This site asks an antibody to bind a largely helical surface where acidic and basic side chains lie among hydrophobic ones. Covering the nonpolar patches can be favorable, but polar groups that lose their water need new partners. The target is a bacterial DNA-binding transcriptional regulator of the XRE family, or possibly one domain of it.

Target sequence: MKVSYNKLWKLLIDKNMKKTDLIEAVHTSPNTIAKMSKNENVSMDVIARICEYLNCDVGDIIEMIPDDGGDISEKK

Starting antibody Fv: VH: QVQLQQSGPGLVKPSGTLSLTCAVSGASISGPFEWSWVRQSPGRGLEWIGGILLGGRTRYSPSLKSRVTMSVDQPKNQFSLHLTSVTAADTAVYYCARFGRSLSYWGQGTLVTVSS VL: DIQLTQSPSSLSVSVGDRVTITCRASQAISDLLAWYQQKPGKAPKLLLYAASNLQSGVPSRFSGSGSGTDFTLTISSLQPEDFATYYCQHDFLRYFFGGGTKVEIK

Folding the sequences together gives this model.
Amino acid sequence: MKVSYNKLWKLLIDKNMKKTDLIEAVHTSPNTIAKMSKNENVSMDVIARICEYLNCDVGDIIEMIPDDGGDISEKK
Amino acid sequence: QVQLQQSGPGLVKPSGTLSLTCAVSGASISGPFEWSWVRQSPGRGLEWIGGILLGGRTRYSPSLKSRVTMSVDQPKNQFSLHLTSVTAADTAVYYCARFGRSLSYWGQGTLVTVSS
Amino acid sequence: DIQLTQSPSSLSVSVGDRVTITCRASQAISDLLAWYQQKPGKAPKLLLYAASNLQSGVPSRFSGSGSGTDFTLTISSLQPEDFATYYCQHDFLRYFFGGGTKVEIK
Repeated sequence: MKVSYNKLWKLLIDKNMKKTDLIEAVHTSPNTIAKMSKNENVSMDVIARICEYLNCDVGDIIEMIPDDGGDISEKK
Repeated sequence: QVQLQQSGPGLVKPSGTLSLTCAVSGASISGPFEWSWVRQSPGRGLEWIGGILLGGRTRYSPSLKSRVTMSVDQPKNQFSLHLTSVTAADTAVYYCARFGRSLSYWGQGTLVTVSS
Repeated sequence: DIQLTQSPSSLSVSVGDRVTITCRASQAISDLLAWYQQKPGKAPKLLLYAASNLQSGVPSRFSGSGSGTDFTLTISSLQPEDFATYYCQHDFLRYFFGGGTKVEIK
């Protein structure tokens, strides 16, 4: 499973917000937004501030996506 | 350049309603960030009253929540403060403000006196 | 609620002095703390954000440090224009201010 922030980016579009607006609104950094754009992990403190500002829950901005490949995967 | 211009009466009778308006230029009131009211009295320093967030959602200081409402007039690009049942303790300089991480814009301030 | 306690409440100092003002939060607030300068009859002016970042146009003699609960504003060599009242602020969504520190001429 890997993290995706595509729900967040769609939500910003719906609210007519740029990613740079989010930096100022939730008191984060350009580096943190760059990590999220690359689907990398960020602190839960940042996630909490985004959710509080946008009035939403974690599942509205984060999605877990199954790994995609030609290899056989086993579920545990 | 974002500018905030305040208007409203400087004198309010006890038990009346304090009403102030903040006109915004250089940015849309419907944009992101918080549009806030802060007051300052000689003995109490700076006190955040509340703010209007994206989508019109309001947050109020717990100590004032029962007496405060805030509203947005999108066509006029303005936001307003209403504080009811005022007493002498509400005499202060009132500021509107726009807060962000690295940016802070303030109105010019309005002295509101609560007196008979 | 988060309470911010500033100390001292006032200082009598001379031009050229090193000034240190502290702000203590009642619970951890990461680096979500701003410092403001206010002169009589004027709105507060943002000096520092995120505890230690200087706002554009603020002289380098101003500096800030801290994270969590304990924060410090320092003026390395006080200038005549620095006599003012200084406030700390928790600056996310609900904005709590410290009680202020008045810096006066000795």

H: and L: mark the binder's heavy and light chains, and unprefixed residues are the target's. Numbering is sequential along each chain. Nothing here is measured: every structure and outcome comes from a computer model.

Initially, CDR-H3 hydrogen-bonds to Glu24 and Thr28, CDR-H2 reaches the backbone of Glu52 and Tyr53, and H:Pro32 rests against Met17 and Asp21. The light chain covers Val26, His27, Arg49 and Glu52. Each variant is built on and compared with the running best, beginning with this design.

## Variant 1

Would H:F33L with H:R101L hurt the binder's grip on the target?

Result: No, predicted binding holds about steady. In CDR-H1, leucine meets Glu24 and Ala25, where phenylalanine only grazes the surface. In CDR-H3, H:Leu101 loses arginine's contact with Thr28 but keeps the main-chain hydrogen bonds to Glu24, which need no particular side chain. The starting design stays.

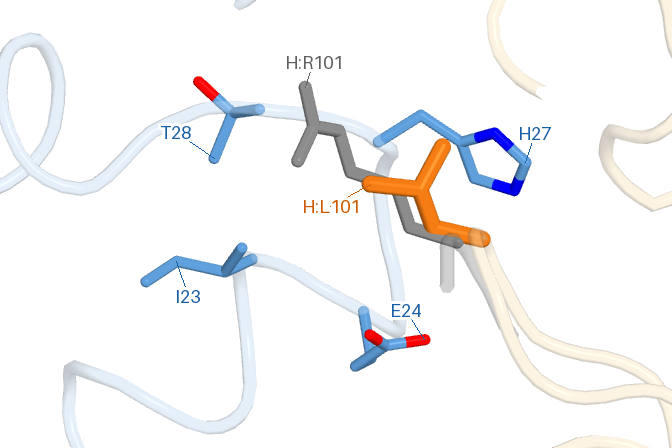
H:R101L near Glu24, His27 and Thr28, with the old side chain gray, the new one orange and target residues blue. The close-ups each come from a single predicted structure, whose polar contacts are dashed; the text counts only contacts that most of the models share.

## Variant 2

Is H:R57I with L:F92H affinity-enhancing, affinity-reducing or neutral?

Result: Strongly affinity-reducing, the model predicts. Isoleucine cannot replace H:Arg57's hydrogen bonds to the Glu52 and Tyr53 backbone, and histidine offers Val26, His27 and Arg49 a smaller, more polar ring than L:Phe92. Either could matter, but the variant has no reliable pose to inspect.

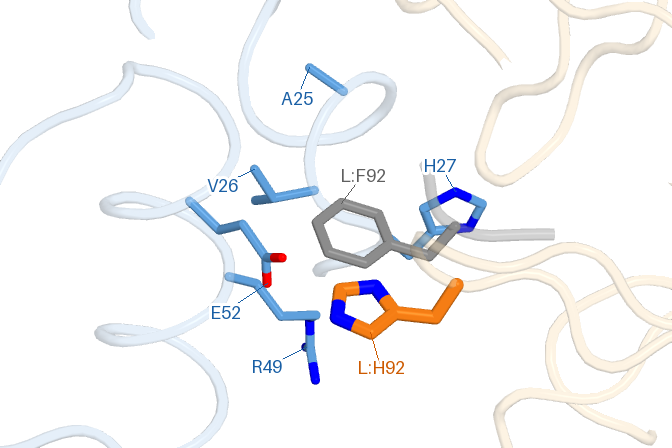
L:F92H beside Val26, His27 and Arg49.

## Variant 3

Is binding worse or better with H:E34I and L:F92W?

Result: Better, as predicted, and this becomes the running best. In CDR-L3, tryptophan covers Val26, His27 and Arg49 as phenylalanine does, perhaps more fully with its broader ring. Neither residue at H:34 keeps in contact with the target, though removing a charge could act indirectly. The credit cannot be divided.

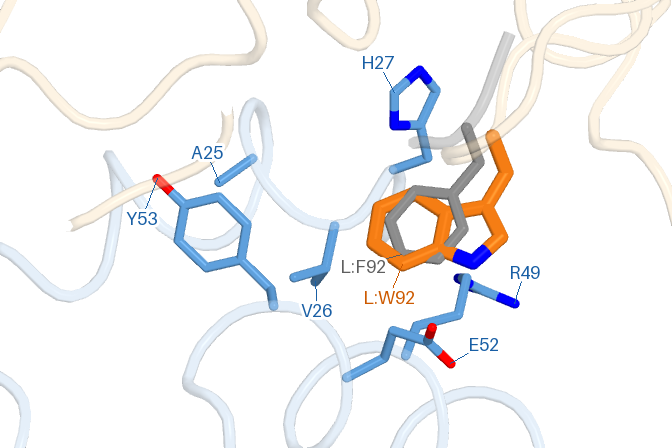
L:F92W beside Val26, His27 and Arg49.

## Variant 4

Does H:G100A with L:L93G rate as positive, negative or null for affinity?

Result: Most likely very negative in the model. H:Gly100 skims Glu24 and His27, while L:Leu93 lies against Glu52. Alanine adds a methyl group to CDR-H3, and glycine removes a side chain from CDR-L3, possibly loosening that loop. No dependable pose shows which matters.

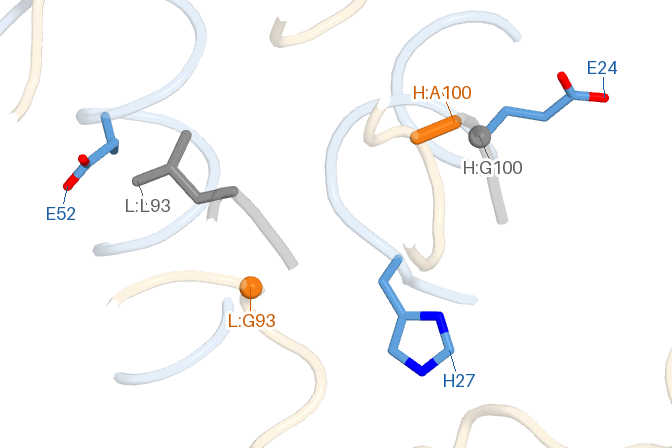
H:G100A and L:L93G with Glu24, His27 and Glu52.

## Variant 5

Do L:W92F and L:L93G weaken or strengthen the association?

Result: They are predicted to weaken it. The ring facing Val26, His27 and Arg49 shrinks, the leucine against Glu52 disappears, and the pose becomes uncertain. L:L93G is shared with variant 4, which suggests that the leucine is useful without proving it.

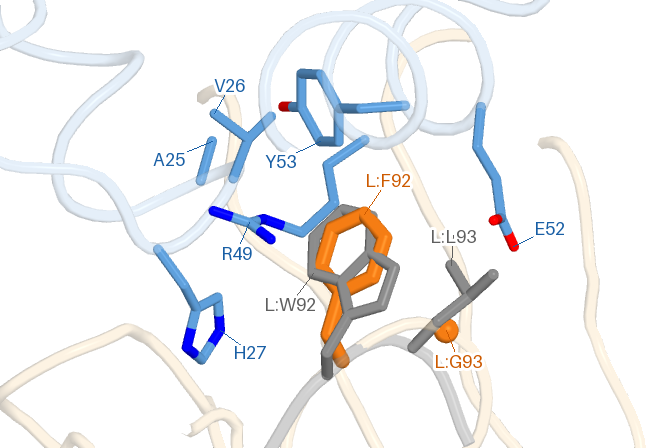
L:W92F and L:L93G near Val26, His27, Arg49 and Glu52.

## Variant 6

Is H:L54F with H:G100N harmful or helpful?

Result: Apparently very harmful to computed binding. H:Leu54 in CDR-H2 rests against Tyr53, and H:Gly100 lies near Glu24 and His27. Both replacements are bulkier, so crowding is plausible, but the model cannot place this variant with confidence.

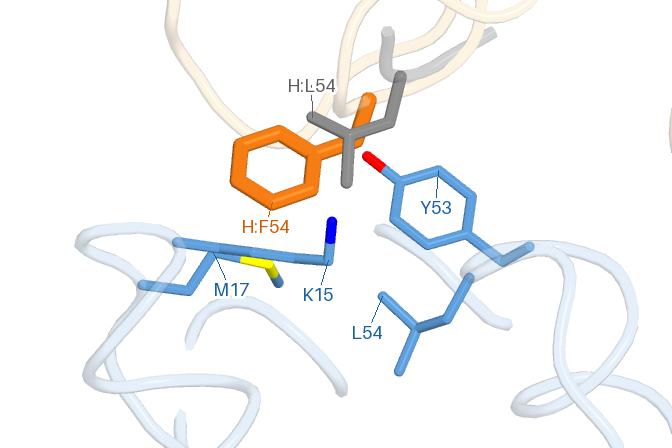
H:L54F near Lys15, Met17 and Tyr53.

## Variant 7

Would H:F33K with H:L54V hurt the binder's grip?

Result: Yes, predicted binding is much weaker. In the running best, H:Phe33 touches Glu24 and H:Leu54 touches Tyr53. Lysine might pair with the acid, but it gives up a flat nonpolar face, and valine has less reach than leucine. Without a trustworthy pose, these explanations remain guesses.

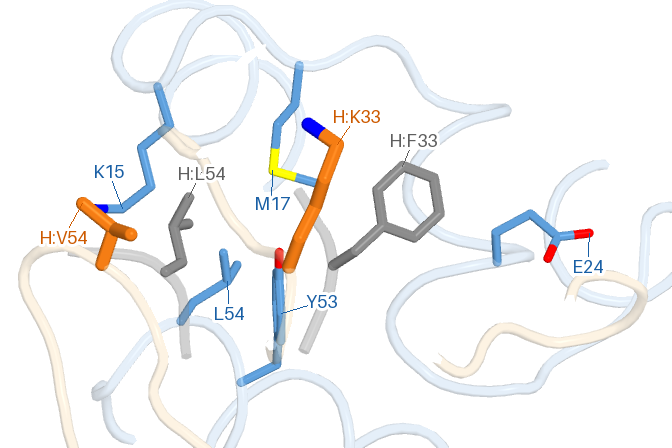
H:L54V and H:F33K laid onto the earlier design's pose, near Lys15, Met17, Glu24 and Tyr53.

## Variant 8

Would you classify H:R57L with L:Y95L as affinity-enhancing, affinity-reducing or neutral?

Result: Affinity-reducing, by prediction. H:Arg57 hydrogen-bonds to the Glu52 backbone and leans on Asn55, whereas leucine, with no side-chain donor, only brushes them. In CDR-L3, L:Y95L gives up a faint contact with His27.

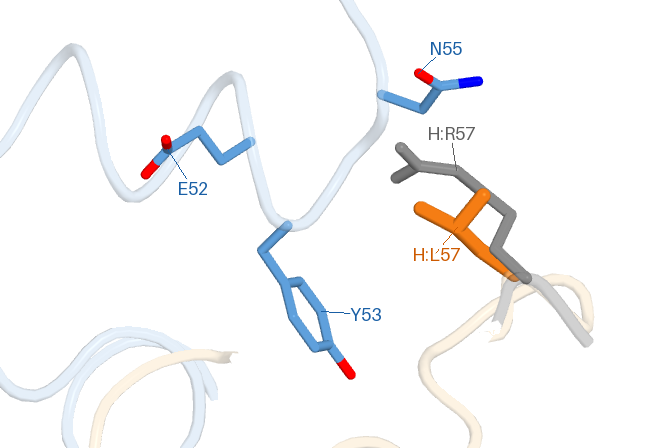
H:R57L near Glu52, Tyr53 and Asn55.

## Variant 9

Is binding worse or better with H:L53M and L:Y95L?

Result: Neither; predicted binding is about unchanged, and the running best stands. Flexible methionine reaches Tyr53, which H:Leu53 does not consistently touch, while L:Leu95 again loses His27. Unless methionine masks a cost, L:Y95L is tolerated, pointing to H:R57L as the problem in variant 8.

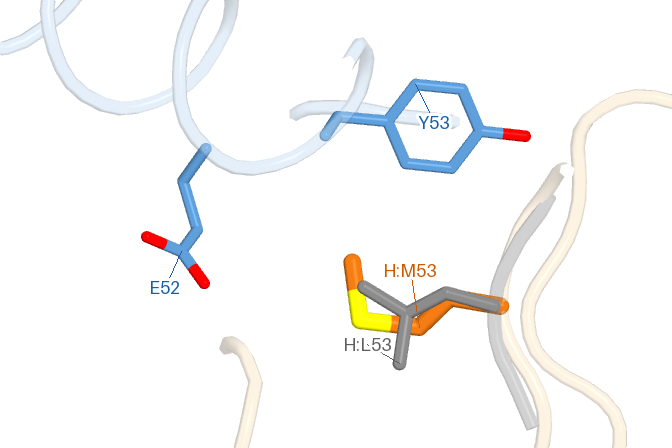
H:L53M near Glu52 and Tyr53.

## Variant 10

How do H:S102N and L:L93N rate for affinity: positive, negative or null?

Result: Most likely strongly negative, as computed. H:Ser102 hydrogen-bonds to Glu24 through both its backbone and its hydroxyl, a geometry that the longer asparagine may not match. The other asparagine replaces leucine's nonpolar contact against Glu52 with an amide. No reliable pose separates the effects.

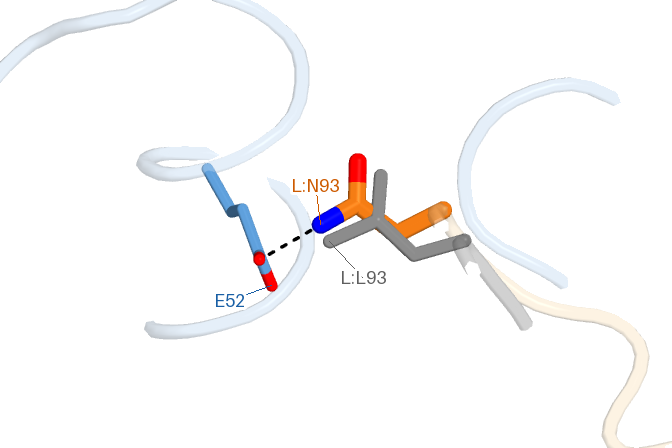
L:L93N beside Glu52.

## Variant 11

Do H:L103D and L:L32F weaken or strengthen the association?

Result: The model says they do neither, so they are not kept. H:Asp103 loses leucine's packing and backbone hydrogen bond with Glu24, perhaps through charge repulsion. In CDR-L1, phenylalanine preserves leucine's contacts with His27 and Arg49. Elsewhere, H:Arg59 takes over the Glu52 backbone from H:Arg57, H:Leu54 leaves Tyr53, and H:Pro32 gains Glu24 and Ala25. Gains may offset losses.

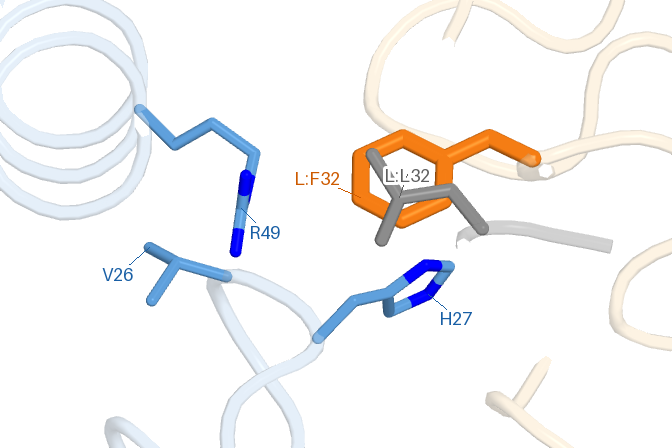
L:L32F near Val26, His27 and Arg49.

## Variant 12

Is H:G100R with H:R101T harmful or helpful?

Result: Apparently very harmful to predicted binding, with no credible pose. A long arginine replaces the glycine beside Glu24 and His27, and a short, branched threonine replaces the arginine reaching Thr28. The loop keeps its net charge, so the trouble may lie in fit or backbone shape.

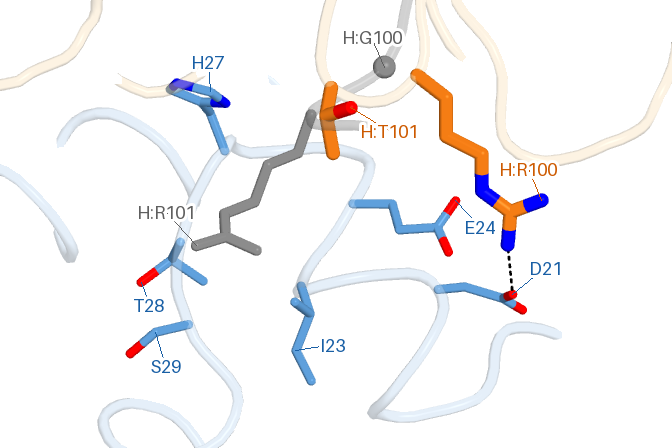
H:R101T and H:G100R near Glu24, His27 and Thr28.

## Variant 13

Would H:G100A with H:L103S hurt the binder's grip?

Result: No, it greatly improves predicted binding and becomes the running best. Alanine settles against Glu24, which glycine only skims. H:Ser103 gives up leucine's backbone hydrogen bond and most of its contact with Glu24, while H:Phe33 gains Asp21 and Ala25. Together the substitutions may seat CDR-H3 better. Alanine's presence here also casts more suspicion on L:L93G in variant 4.

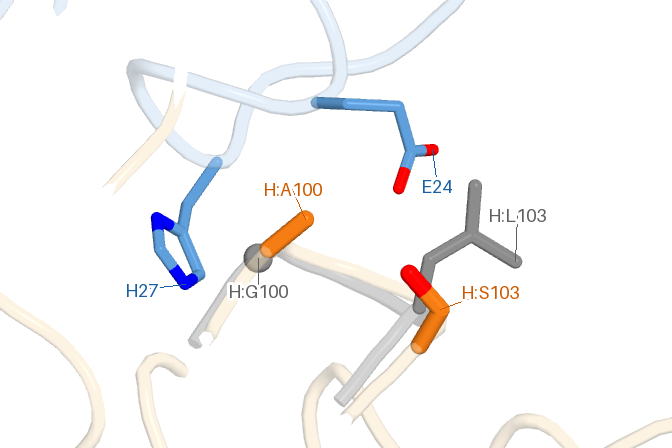
H:G100A and H:L103S near Glu24 and His27.

## Variant 14

Is H:F33W with L:L32F affinity-enhancing, affinity-reducing or neutral?

Result: Sharply affinity-reducing in the prediction. H:Phe33 fits against Asp21, Glu24 and Ala25, with its backbone bonded to Tyr53, but tryptophan only grazes Glu24 and Tyr53. H:Arg101 loses Thr28 and its bond to the Glu24 backbone, though L:Asp91 gains a hydrogen bond to His27. L:Phe32 keeps its contacts, as in the neutral variant 11, so the oversized tryptophan is the likelier cause.

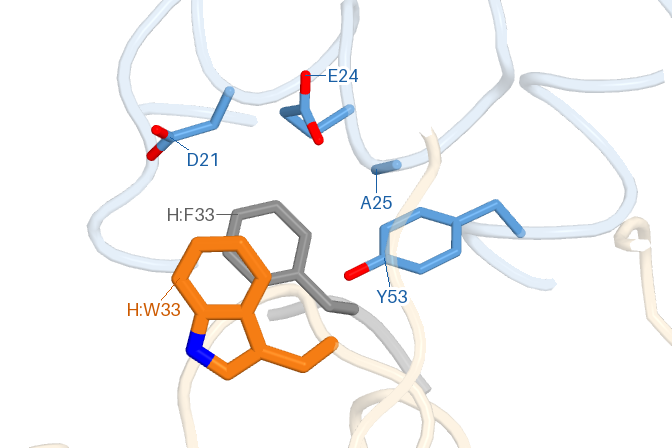
H:F33W near Asp21, Glu24, Ala25 and Tyr53.

## Variant 15

Is binding worse or better with H:S102N and L:L32V?

Result: Much worse, according to the model. Asparagine loses serine's hydrogen bonds to Glu24, and neighboring H:Arg101 loses part of its own bonding to that residue. The shorter valine keeps His27 but no longer reaches Arg49. Both changes remove contacts, and the echo of variant 10 suggests that serine matters.

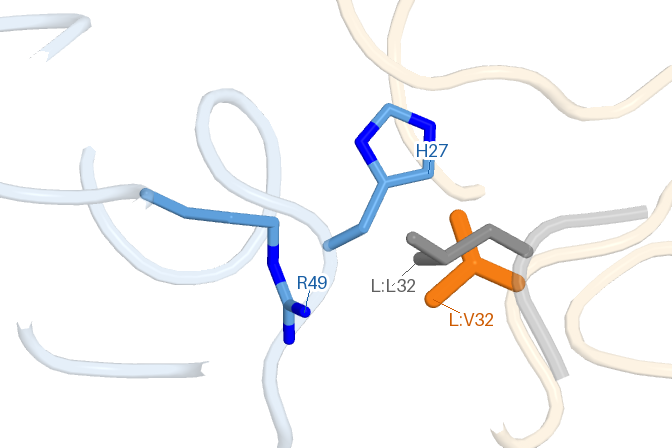
L:L32V near His27 and Arg49.

## Variant 16

Does H:F33Y with L:W92F rate as positive, negative or null for affinity?

Result: Most likely very negative, going by the prediction. Tyrosine keeps most of H:Phe33's contacts and hydrogen-bonds to Asp21. L:Phe92 touches His27 in place of Glu52, which tryptophan now reaches. H:Pro32 loses Met17, and H:Arg101 no longer lies against Thr28. These modest shifts do not readily explain so large a drop.

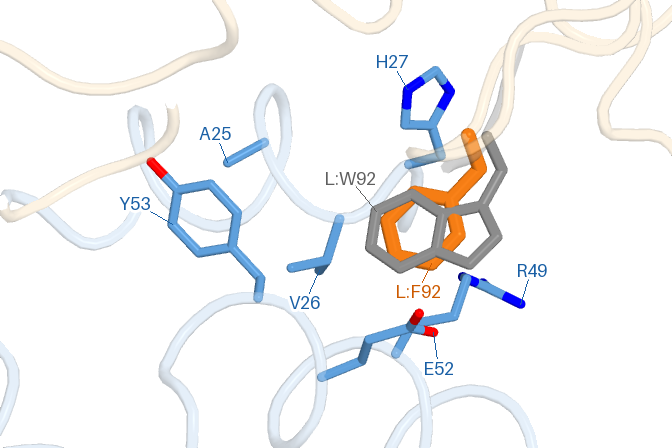
L:W92F near Val26, His27, Arg49 and Glu52.

## Variant 17

Do H:F33D and H:R101Y weaken or strengthen the association?

Result: They greatly weaken the modelled association. H:Asp33 loses phenylalanine's contacts, plausibly because Asp21 and Glu24 repel it. H:Tyr101 keeps the main-chain bonds to Glu24 and adds contact with Ile23, but lacks arginine's hydrogen bond to Thr28. Aspartate looks more costly, though it is not tested alone.

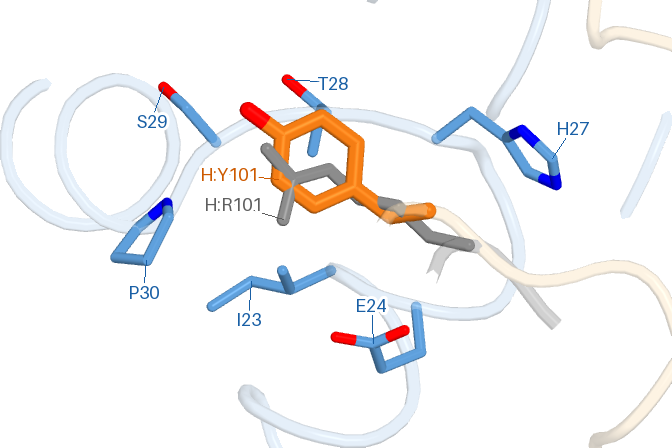
H:R101Y near Ile23, Glu24, His27 and Thr28.

## Variant 18

Is H:L53F with L:L93H harmful or helpful?

Result: Apparently harmful to predicted binding. H:Phe53 loses leucine's light touch on Tyr53. Histidine replaces L:Leu93's packing against Glu52 with a hydrogen bond, and L:Trp92 gains one too. However, H:Arg57 loses the Glu52 backbone, and H:Phe33 loses Asp21 and its bond to Tyr53. The new polar contacts seem not to repay these losses.

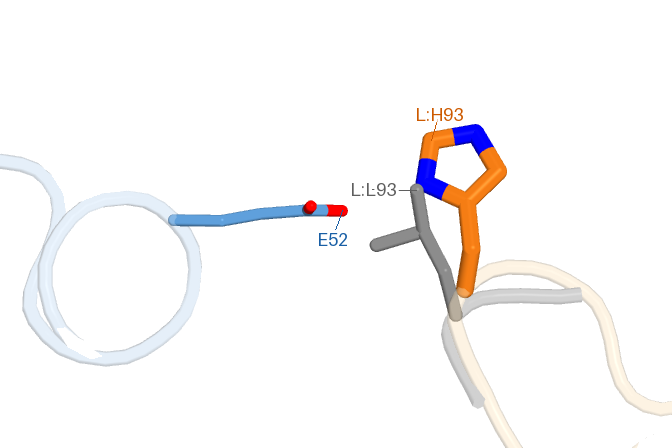
L:L93H beside Glu52.

## The overall best

Variant 13 is the overall best, carrying H:E34I, H:G100A, H:L103S and L:F92W. It is predicted to bind far better than the start, with a confidently modelled interface.

Final design: VH: QVQLQQSGPGLVKPSGTLSLTCAVSGASISGPFIWSWVRQSPGRGLEWIGGILLGGRTRYSPSLKSRVTMSVDQPKNQFSLHLTSVTAADTAVYYCARFARSSSYWGQGTLVTVSS VL: DIQLTQSPSSLSVSVGDRVTITCRASQAISDLLAWYQQKPGKAPKLLLYAASNLQSGVPSRFSGSGSGTDFTLTISSLQPEDFATYYCQHDWLRYFFGGGTKVEIK

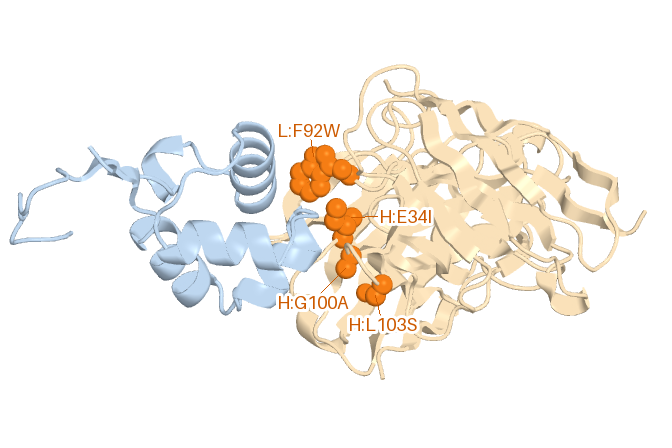
The final complex, with the target pale blue, the binder pale orange and side chains that differ from the start as orange spheres.

## What this target wants

The predictions favor a close-fitting CDR-H3 around Glu24, with alanine at H:100, serine's hydroxyl at H:102 and main-chain hydrogen bonds from H:101 and H:102. Arginine at H:101 also reaches Thr28, although a leucine variant holds steady. Serine at H:103 is favored together with the alanine.

They also favor phenylalanine at H:33 against Asp21, Glu24 and Ala25, and leucine at H:54 against Lys15 and Tyr53. Arginines suit the region around Glu52, where H:Arg57 bonds to the backbone and H:Arg59 forms a salt bridge. The light chain supplies nonpolar cover: leucine or phenylalanine at L:32 for His27 and Arg49, tryptophan at L:92 for Val26, Arg49 and Glu52, and leucine at L:93 for Glu52.

The models disfavor charged or larger residues at H:33, side chains beyond alanine at H:100, asparagine at H:102, aliphatic residues at H:57, and glycine or polar residues at L:93. Because every substitution comes with a partner, these preferences are inferences. Overall, the predictions favor snug packing that preserves the backbone hydrogen bonds over extra bulk or new polar contacts.